The starting design was a 122-residue nanobody modelled against the SH3 domain of the peroxisomal membrane protein PEX13 from Caenorhabditis elegans. Residues are numbered sequentially along each chain, not by an antibody scheme.

Target: APHYTAQALFDFQASNEQELSFMNGETLRVAPKEEQPRVRGWLLASVADGSRIGLVPINYVRIVGK

Starting nanobody: EVQLQASGGGLVQAGGSLRLSCAASGSILDFFSLAWYRQSPGKERELVAKSKFGFLTYADSVKGRFTISNDAAKNTVDLQMNSLKPEDTAVYYCNARPIVLGRPPDDDNNVWGQGTQVTVSS

Modelled complex:
Amino acid sequence: APHYTAQALFDFQASNEQELSFMNGETLRVAPKEEQPRVRGWLLASVADGSRIGLVPINYVRIVGK
Amino acid sequence: EVQLQASGGGLVQAGGSLRLSCAASGSILDFFSLAWYRQSPGKERELVAKSKFGFLTYADSVKGRFTISNDAAKNTVDLQMNSLKPEDTAVYYCNARPIVLGRPPDDDNNVWGQGTQVTVSS
């Protein structure tokens, strides 16, 4: 399934190796539902070029399309 | 408590192929890291292949010959081993590191499976 596109609403600094850091306004690619872990409040996402991947807080991003 | 079970080992001739599977009692999607290690007699356990949220790394000795992959339908992490050599003979172990939110991960939350023997004959 295709990834979704999201826009970051805030800066986020990862607190551990599982999380993805990003800047306000950054475009992120959110993994499709079948690739998401079952953790409430977080989404698996990557930076646009795929070079970094990790969990992002769901309320820090807005899904804007595929 | 999550448990891992490795399977698929056996005896195979050099140049052959073998596919190992690691079944998890919980969803493999709830791990940030899934890996295969191996240990030969008299040597320390070494990393063979690792998937961190799907970002793959391989030991130099197996690059191009081994492929790690997830199978969400079977809830397994698999290791496809092609072009096997006698030096690949070892006990193979799967390893997982669960997602633990709200606190730093540490080395004590690794989960190890029982090993499966791979023997490659000349």

All three binding loops reached the target. In CDR1, D30 formed a salt bridge with target R38, and F32 lay against target E17 and Q18. In CDR2, K52 hydrogen-bonded to the backbone of target E17, while F53 rested on target Q18, L44, I53, G54 and L55. In CDR3, R97 paired with target E17, the V100 backbone hydrogen-bonded to target Q18, and I99, L101 and P105 met target P37, V39, W42 and N16 between them.

Nothing here was measured: the structures were predicted, and each outcome came from comparing scores of the modelled interfaces.

## Mutant 1: F31L, K52F and F55R

Of these three nanobody residues, only K52 had a steady contact, its hydrogen bond to target E17. The mutant ranked better and became the best design so far. F52 exchanged that bond for contact with target I53. R55 also lay against I53 and hydrogen-bonded to the backbone of target G50, while L31 made no lasting contact. Covering the hydrophobic isoleucine may have helped, although the edits were not tested separately.

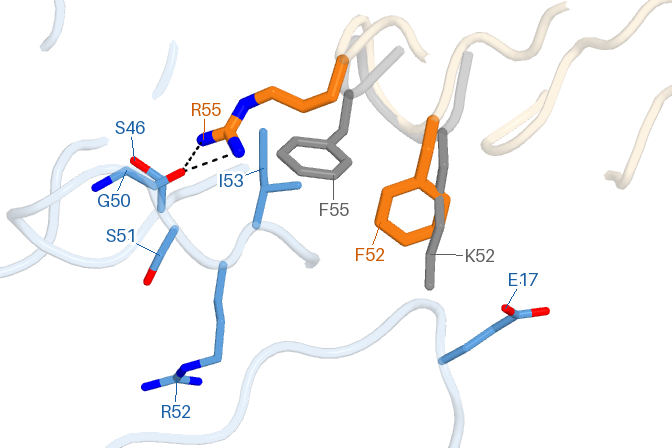
F55R and K52F near target E17, G50 and I53, with old side chains gray, new ones orange and target residues blue. The close-ups each come from a single predicted structure, whose polar contacts are dashed; the description keeps to bonds found in a majority of the models.

## Mutant 2: F53L

The nanobody's F53 spanned target Q18, L44, I53, G54 and L55. Leucine was predicted to impair binding severely and was discarded. The model could no longer place the nanobody with confidence. A broad, flat ring can lie close over a glycine and its neighbors, which a smaller, branched side chain probably could not do.

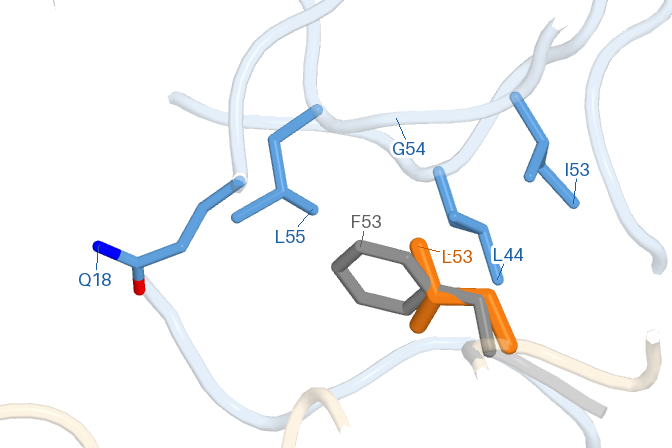
F53L laid onto the earlier design's pose, with target Q18, L44, I53, G54 and L55.

## Mutant 3: L29T

In CDR1, L29 only grazed target E34, Q36 and P37. The threonine mutant ranked far worse and was dropped. It had no reliable pose, a larger effect than such light contacts explain. Leucine may have supported the shape of CDR1.

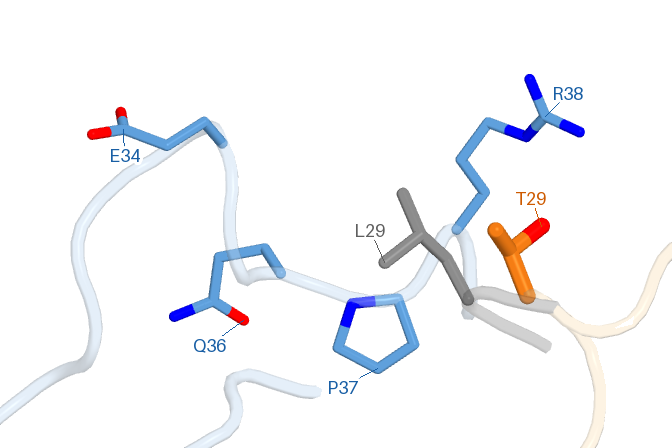
L29T beside target E34, Q36, P37 and R38.

## Mutant 4: L101P and P104R

In CDR3, L101 rested on target V39 and W42, and P104 had no steady partner. Together the edits were predicted to be advantageous, and both were kept. P101 retained those contacts and added target Q18, E19 and L55, while R104 brushed target S15. Elsewhere, D30 lost a hydrogen bond to the backbone of target R38, and I99 lost contact with target L55. SH3 domains commonly receive proline beside a tryptophan, so P101 was a plausible, though unisolated, source of the gain.

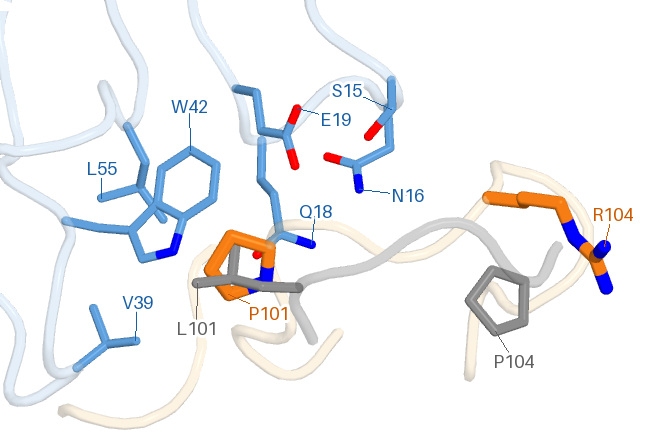
L101P and P104R with target S15, Q18, E19, V39, W42 and L55.

## Mutant 5: R55V

The nanobody's R55 touched target I53 and hydrogen-bonded to the backbone of target G50. Valine was inferior by the score, so arginine stayed. V55 still met I53 but could not form the hydrogen bond, suggesting that arginine's reach and polar tip mattered.

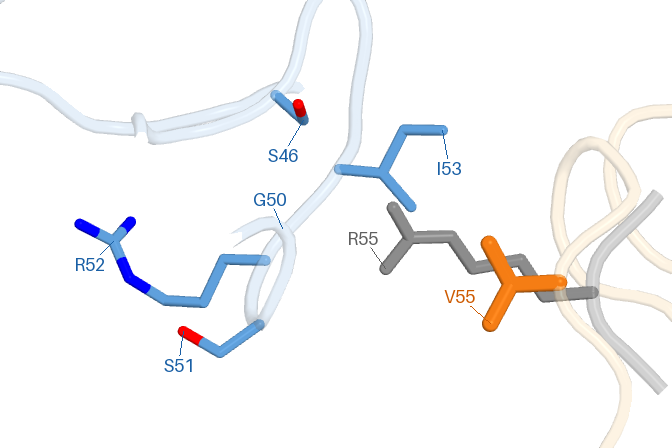
R55V near target S46, G50 and I53.

## Mutant 6: L56P

L56, in CDR2, had no consistent contact with the target. Proline was predicted to improve binding and was carried forward. It made no contact either, but L29 settled against target E35 and D30 regained its bond to the target R38 backbone, while P101 lost target E19. The effect was presumably indirect, perhaps through a stiffer CDR2.

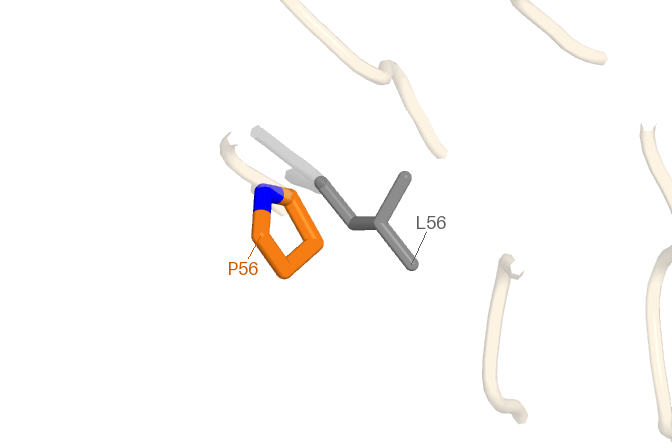
L56P, with no target residue close enough to be drawn.

## Mutant 7: P98L

P98, in CDR3, made only glancing contact with target Q18. This mutant ranked worse and was set aside. Leucine touched Q18 just as lightly, and D30 again lost its bond to the target R38 backbone. Proline may have been holding the loop in a useful shape.

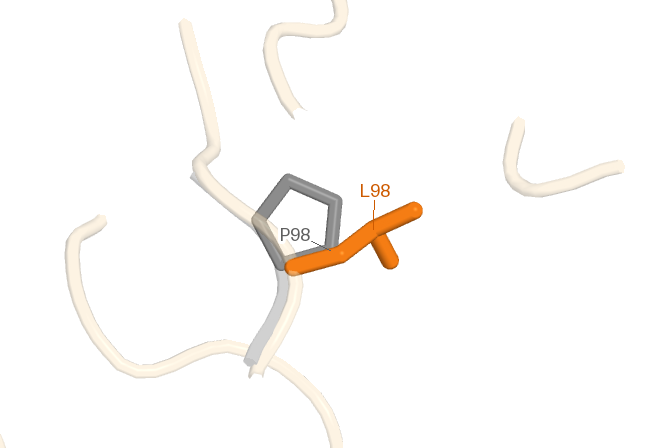
P98L, with no target residue near enough to show.

## Mutant 8: P98R

The same proline, at the fringe of target Q18, was next replaced with arginine. The edit was predicted to be damaging, and P98 remained. Contact with Q18 was still marginal. Since both a hydrophobic and a charged replacement fell short, proline's backbone constraint was the likelier asset.

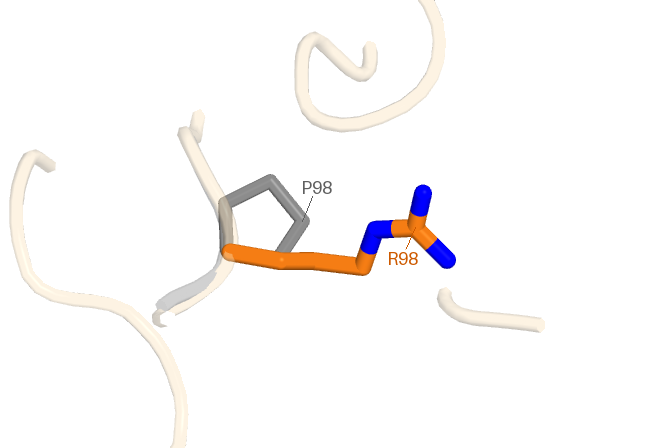
P98R, with no target residue within drawing range.

## Mutant 9: P105A

By this stage the nanobody's P105 only skimmed target S15. Alanine was superior by the score and joined the best design so far. A105 lightly touched target N16 instead. So small a shift does not explain the gain, though removing the ring may have let the loop relax.

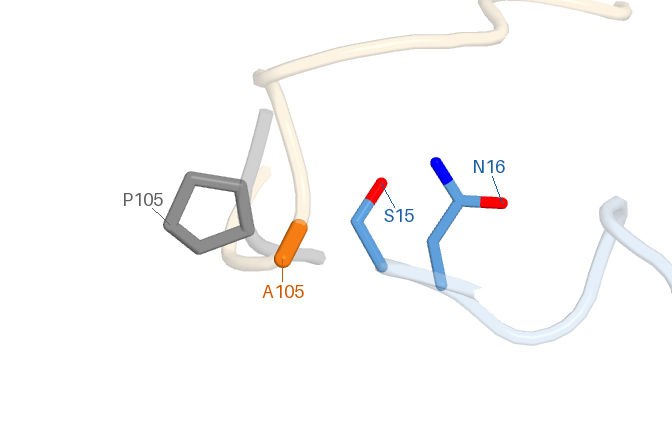
P105A beside target S15 and N16.

## Mutant 10: G102V

The backbone of G102, in CDR3, hydrogen-bonded to target S15, N16 and E19. With valine the design ranked far worse, and glycine was retained. V102 had no steady target contact. A branched side chain probably prevented the close approach or the backbone angles that those bonds required.

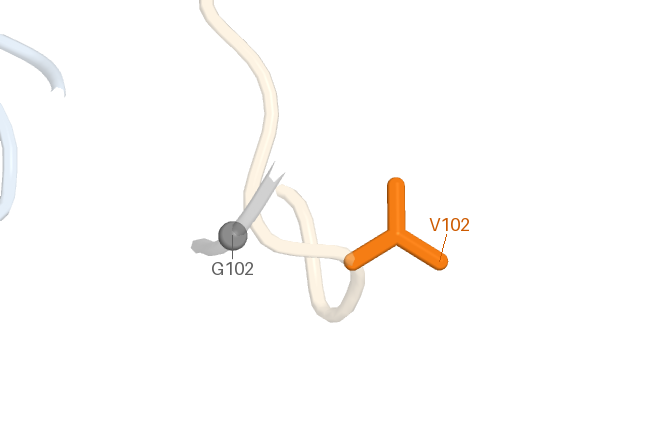
G102V with the old binder laid onto the new pose and no target residue close enough to be drawn.

## Mutant 11: G102T

Threonine was then tried at the same glycine, whose backbone bonded to target S15, N16 and E19. It was predicted to impair binding, though less than valine, and was not kept. These contacts again disappeared. A hydroxyl evidently did not make up for the added bulk.

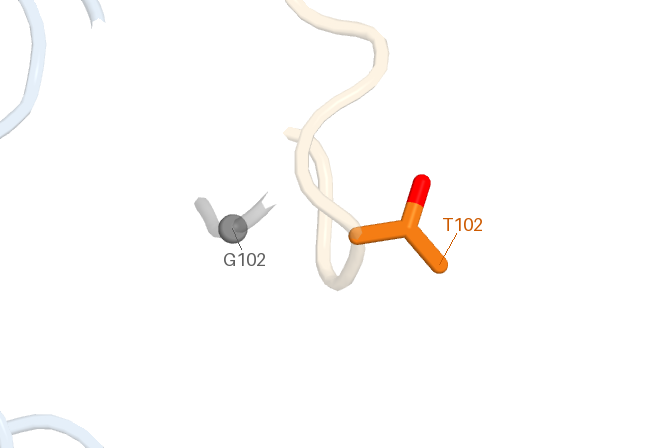
G102T with the old binder laid onto the new pose and no target residue near enough to show.

## Mutant 12: F53I

Isoleucine replaced the nanobody ring that covered target Q18, L44 and I53 through L55. The mutant was far inferior by the score and was discarded. As with leucine, no dependable pose emerged, suggesting that hydrophobicity alone was insufficient.

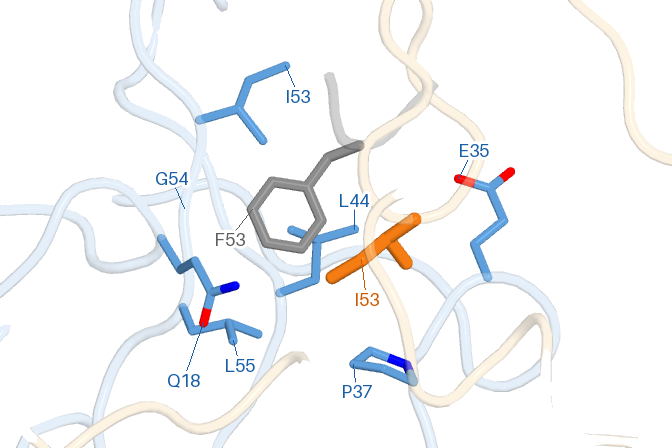
F53I with target Q18, L44, I53, G54 and L55.

## Mutant 13: L29S and F52S

The nanobody's L29 lay against target E35, and its F52 against target I53. The double edit was predicted to be highly damaging, and neither change was kept. S29 merely grazed target P37 and S52 had no steady contact, although the P98 backbone gained a hydrogen bond to target Q18. Losing either large hydrophobic side chain could have been responsible, and the result agreed with L29T.

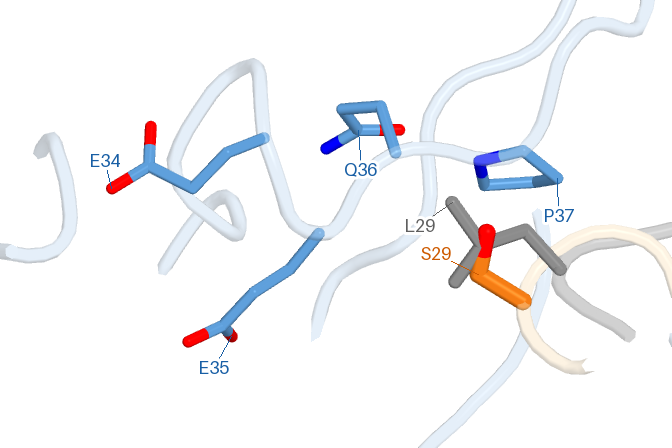
L29S beside target E34, E35, Q36 and P37.

## Mutant 14: D107P

D107, further along CDR3, had no lasting target contact. Proline ranked better and was adopted. P107 also stayed clear of the target, but A105 now sat more firmly against target N16. Proline may have steadied this stretch of the loop.

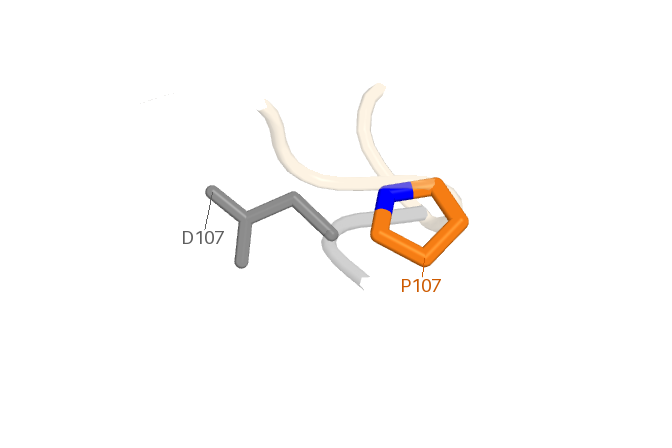
D107P, with no target residue close enough to be drawn.

## Mutant 15: F53M

Methionine replaced the nanobody's F53 over target Q18, L44, I53, G54 and L55. Predicted binding was greatly impaired, so phenylalanine stayed. The pose was again uncertain. Even a flexible hydrophobic chain apparently could not stand in for the ring.

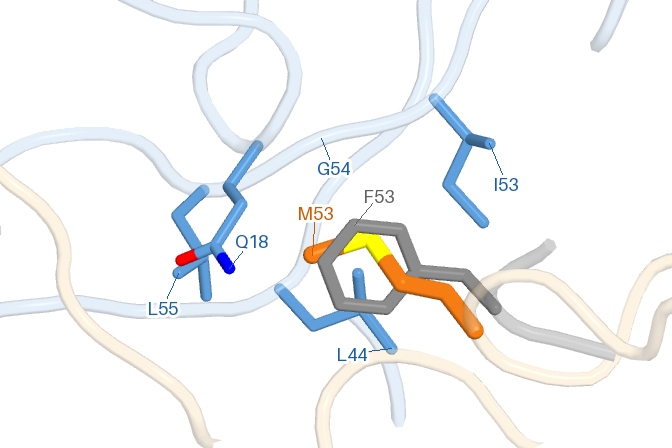
F53M with target Q18, L44, I53, G54 and L55.

## Mutant 16: F52N, F53W and V100T

In the nanobody, F52 touched target I53, F53 covered the patch around target G54, and the V100 backbone bonded to target Q18. The combination ranked far worse and was dropped. W53 preserved phenylalanine's contacts and T100 kept the backbone bond, but N52 lost target I53. That loss was a possible cause, yet tryptophan's bulk or threonine's polarity could also have contributed.

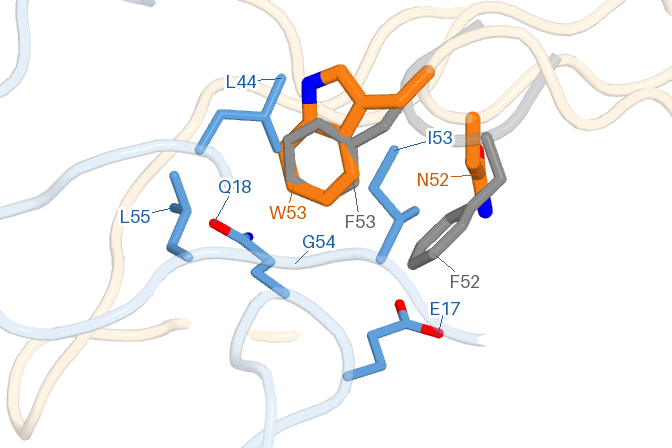
F53W and F52N with target E17, Q18, L44, I53, G54 and L55.

## What the predictions favor

The best design overall was mutant 14, carrying F31L, K52F, F55R, L56P, L101P, P104R, P105A and D107P. It ranked far better than the start, and its interface was predicted with confidence.

Final nanobody: EVQLQASGGGLVQAGGSLRLSCAASGSILDLFSLAWYRQSPGKERELVAKSFFGRPTYADSVKGRFTISNDAAKNTVDLQMNSLKPEDTAVYYCNARPIVPGRRADPDNNVWGQGTQVTVSS

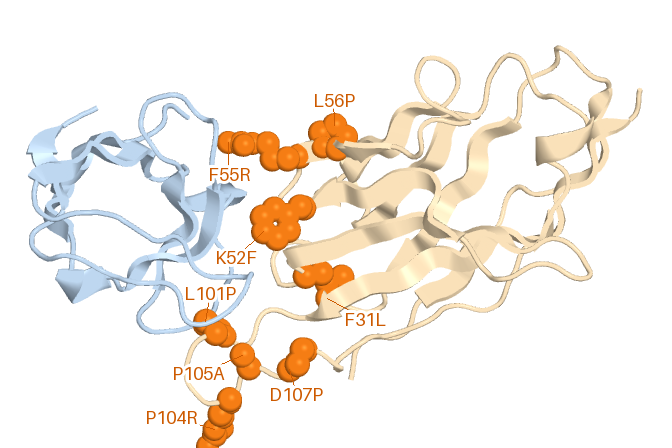
The final complex, with the target pale blue, the binder pale orange and side chains that differ from the start as orange spheres.

The predictions favor a binder with phenylalanine at 53, lying across target Q18, L44, I53, G54 and L55. Beside it, they favor arginine at 55 to reach the backbone of target G50 and, less certainly, phenylalanine at 52 against target I53. In CDR3, they favor glycine at 102 for backbone bonding around target E19, and probably proline at 101 against target V39 and W42. The salt bridges from D30 to target R38 and from R97 to target E17 were present in the final design but never tested by an edit.

At the binder's margins, the preferred residues are leucine at 29, alanine at 105 and proline at 56, 98 and 107, perhaps largely for loop shape. The changes to avoid are aliphatic replacements at 53, branched side chains at 102, small polar residues at 29, shortening R55 to valine and replacing P98.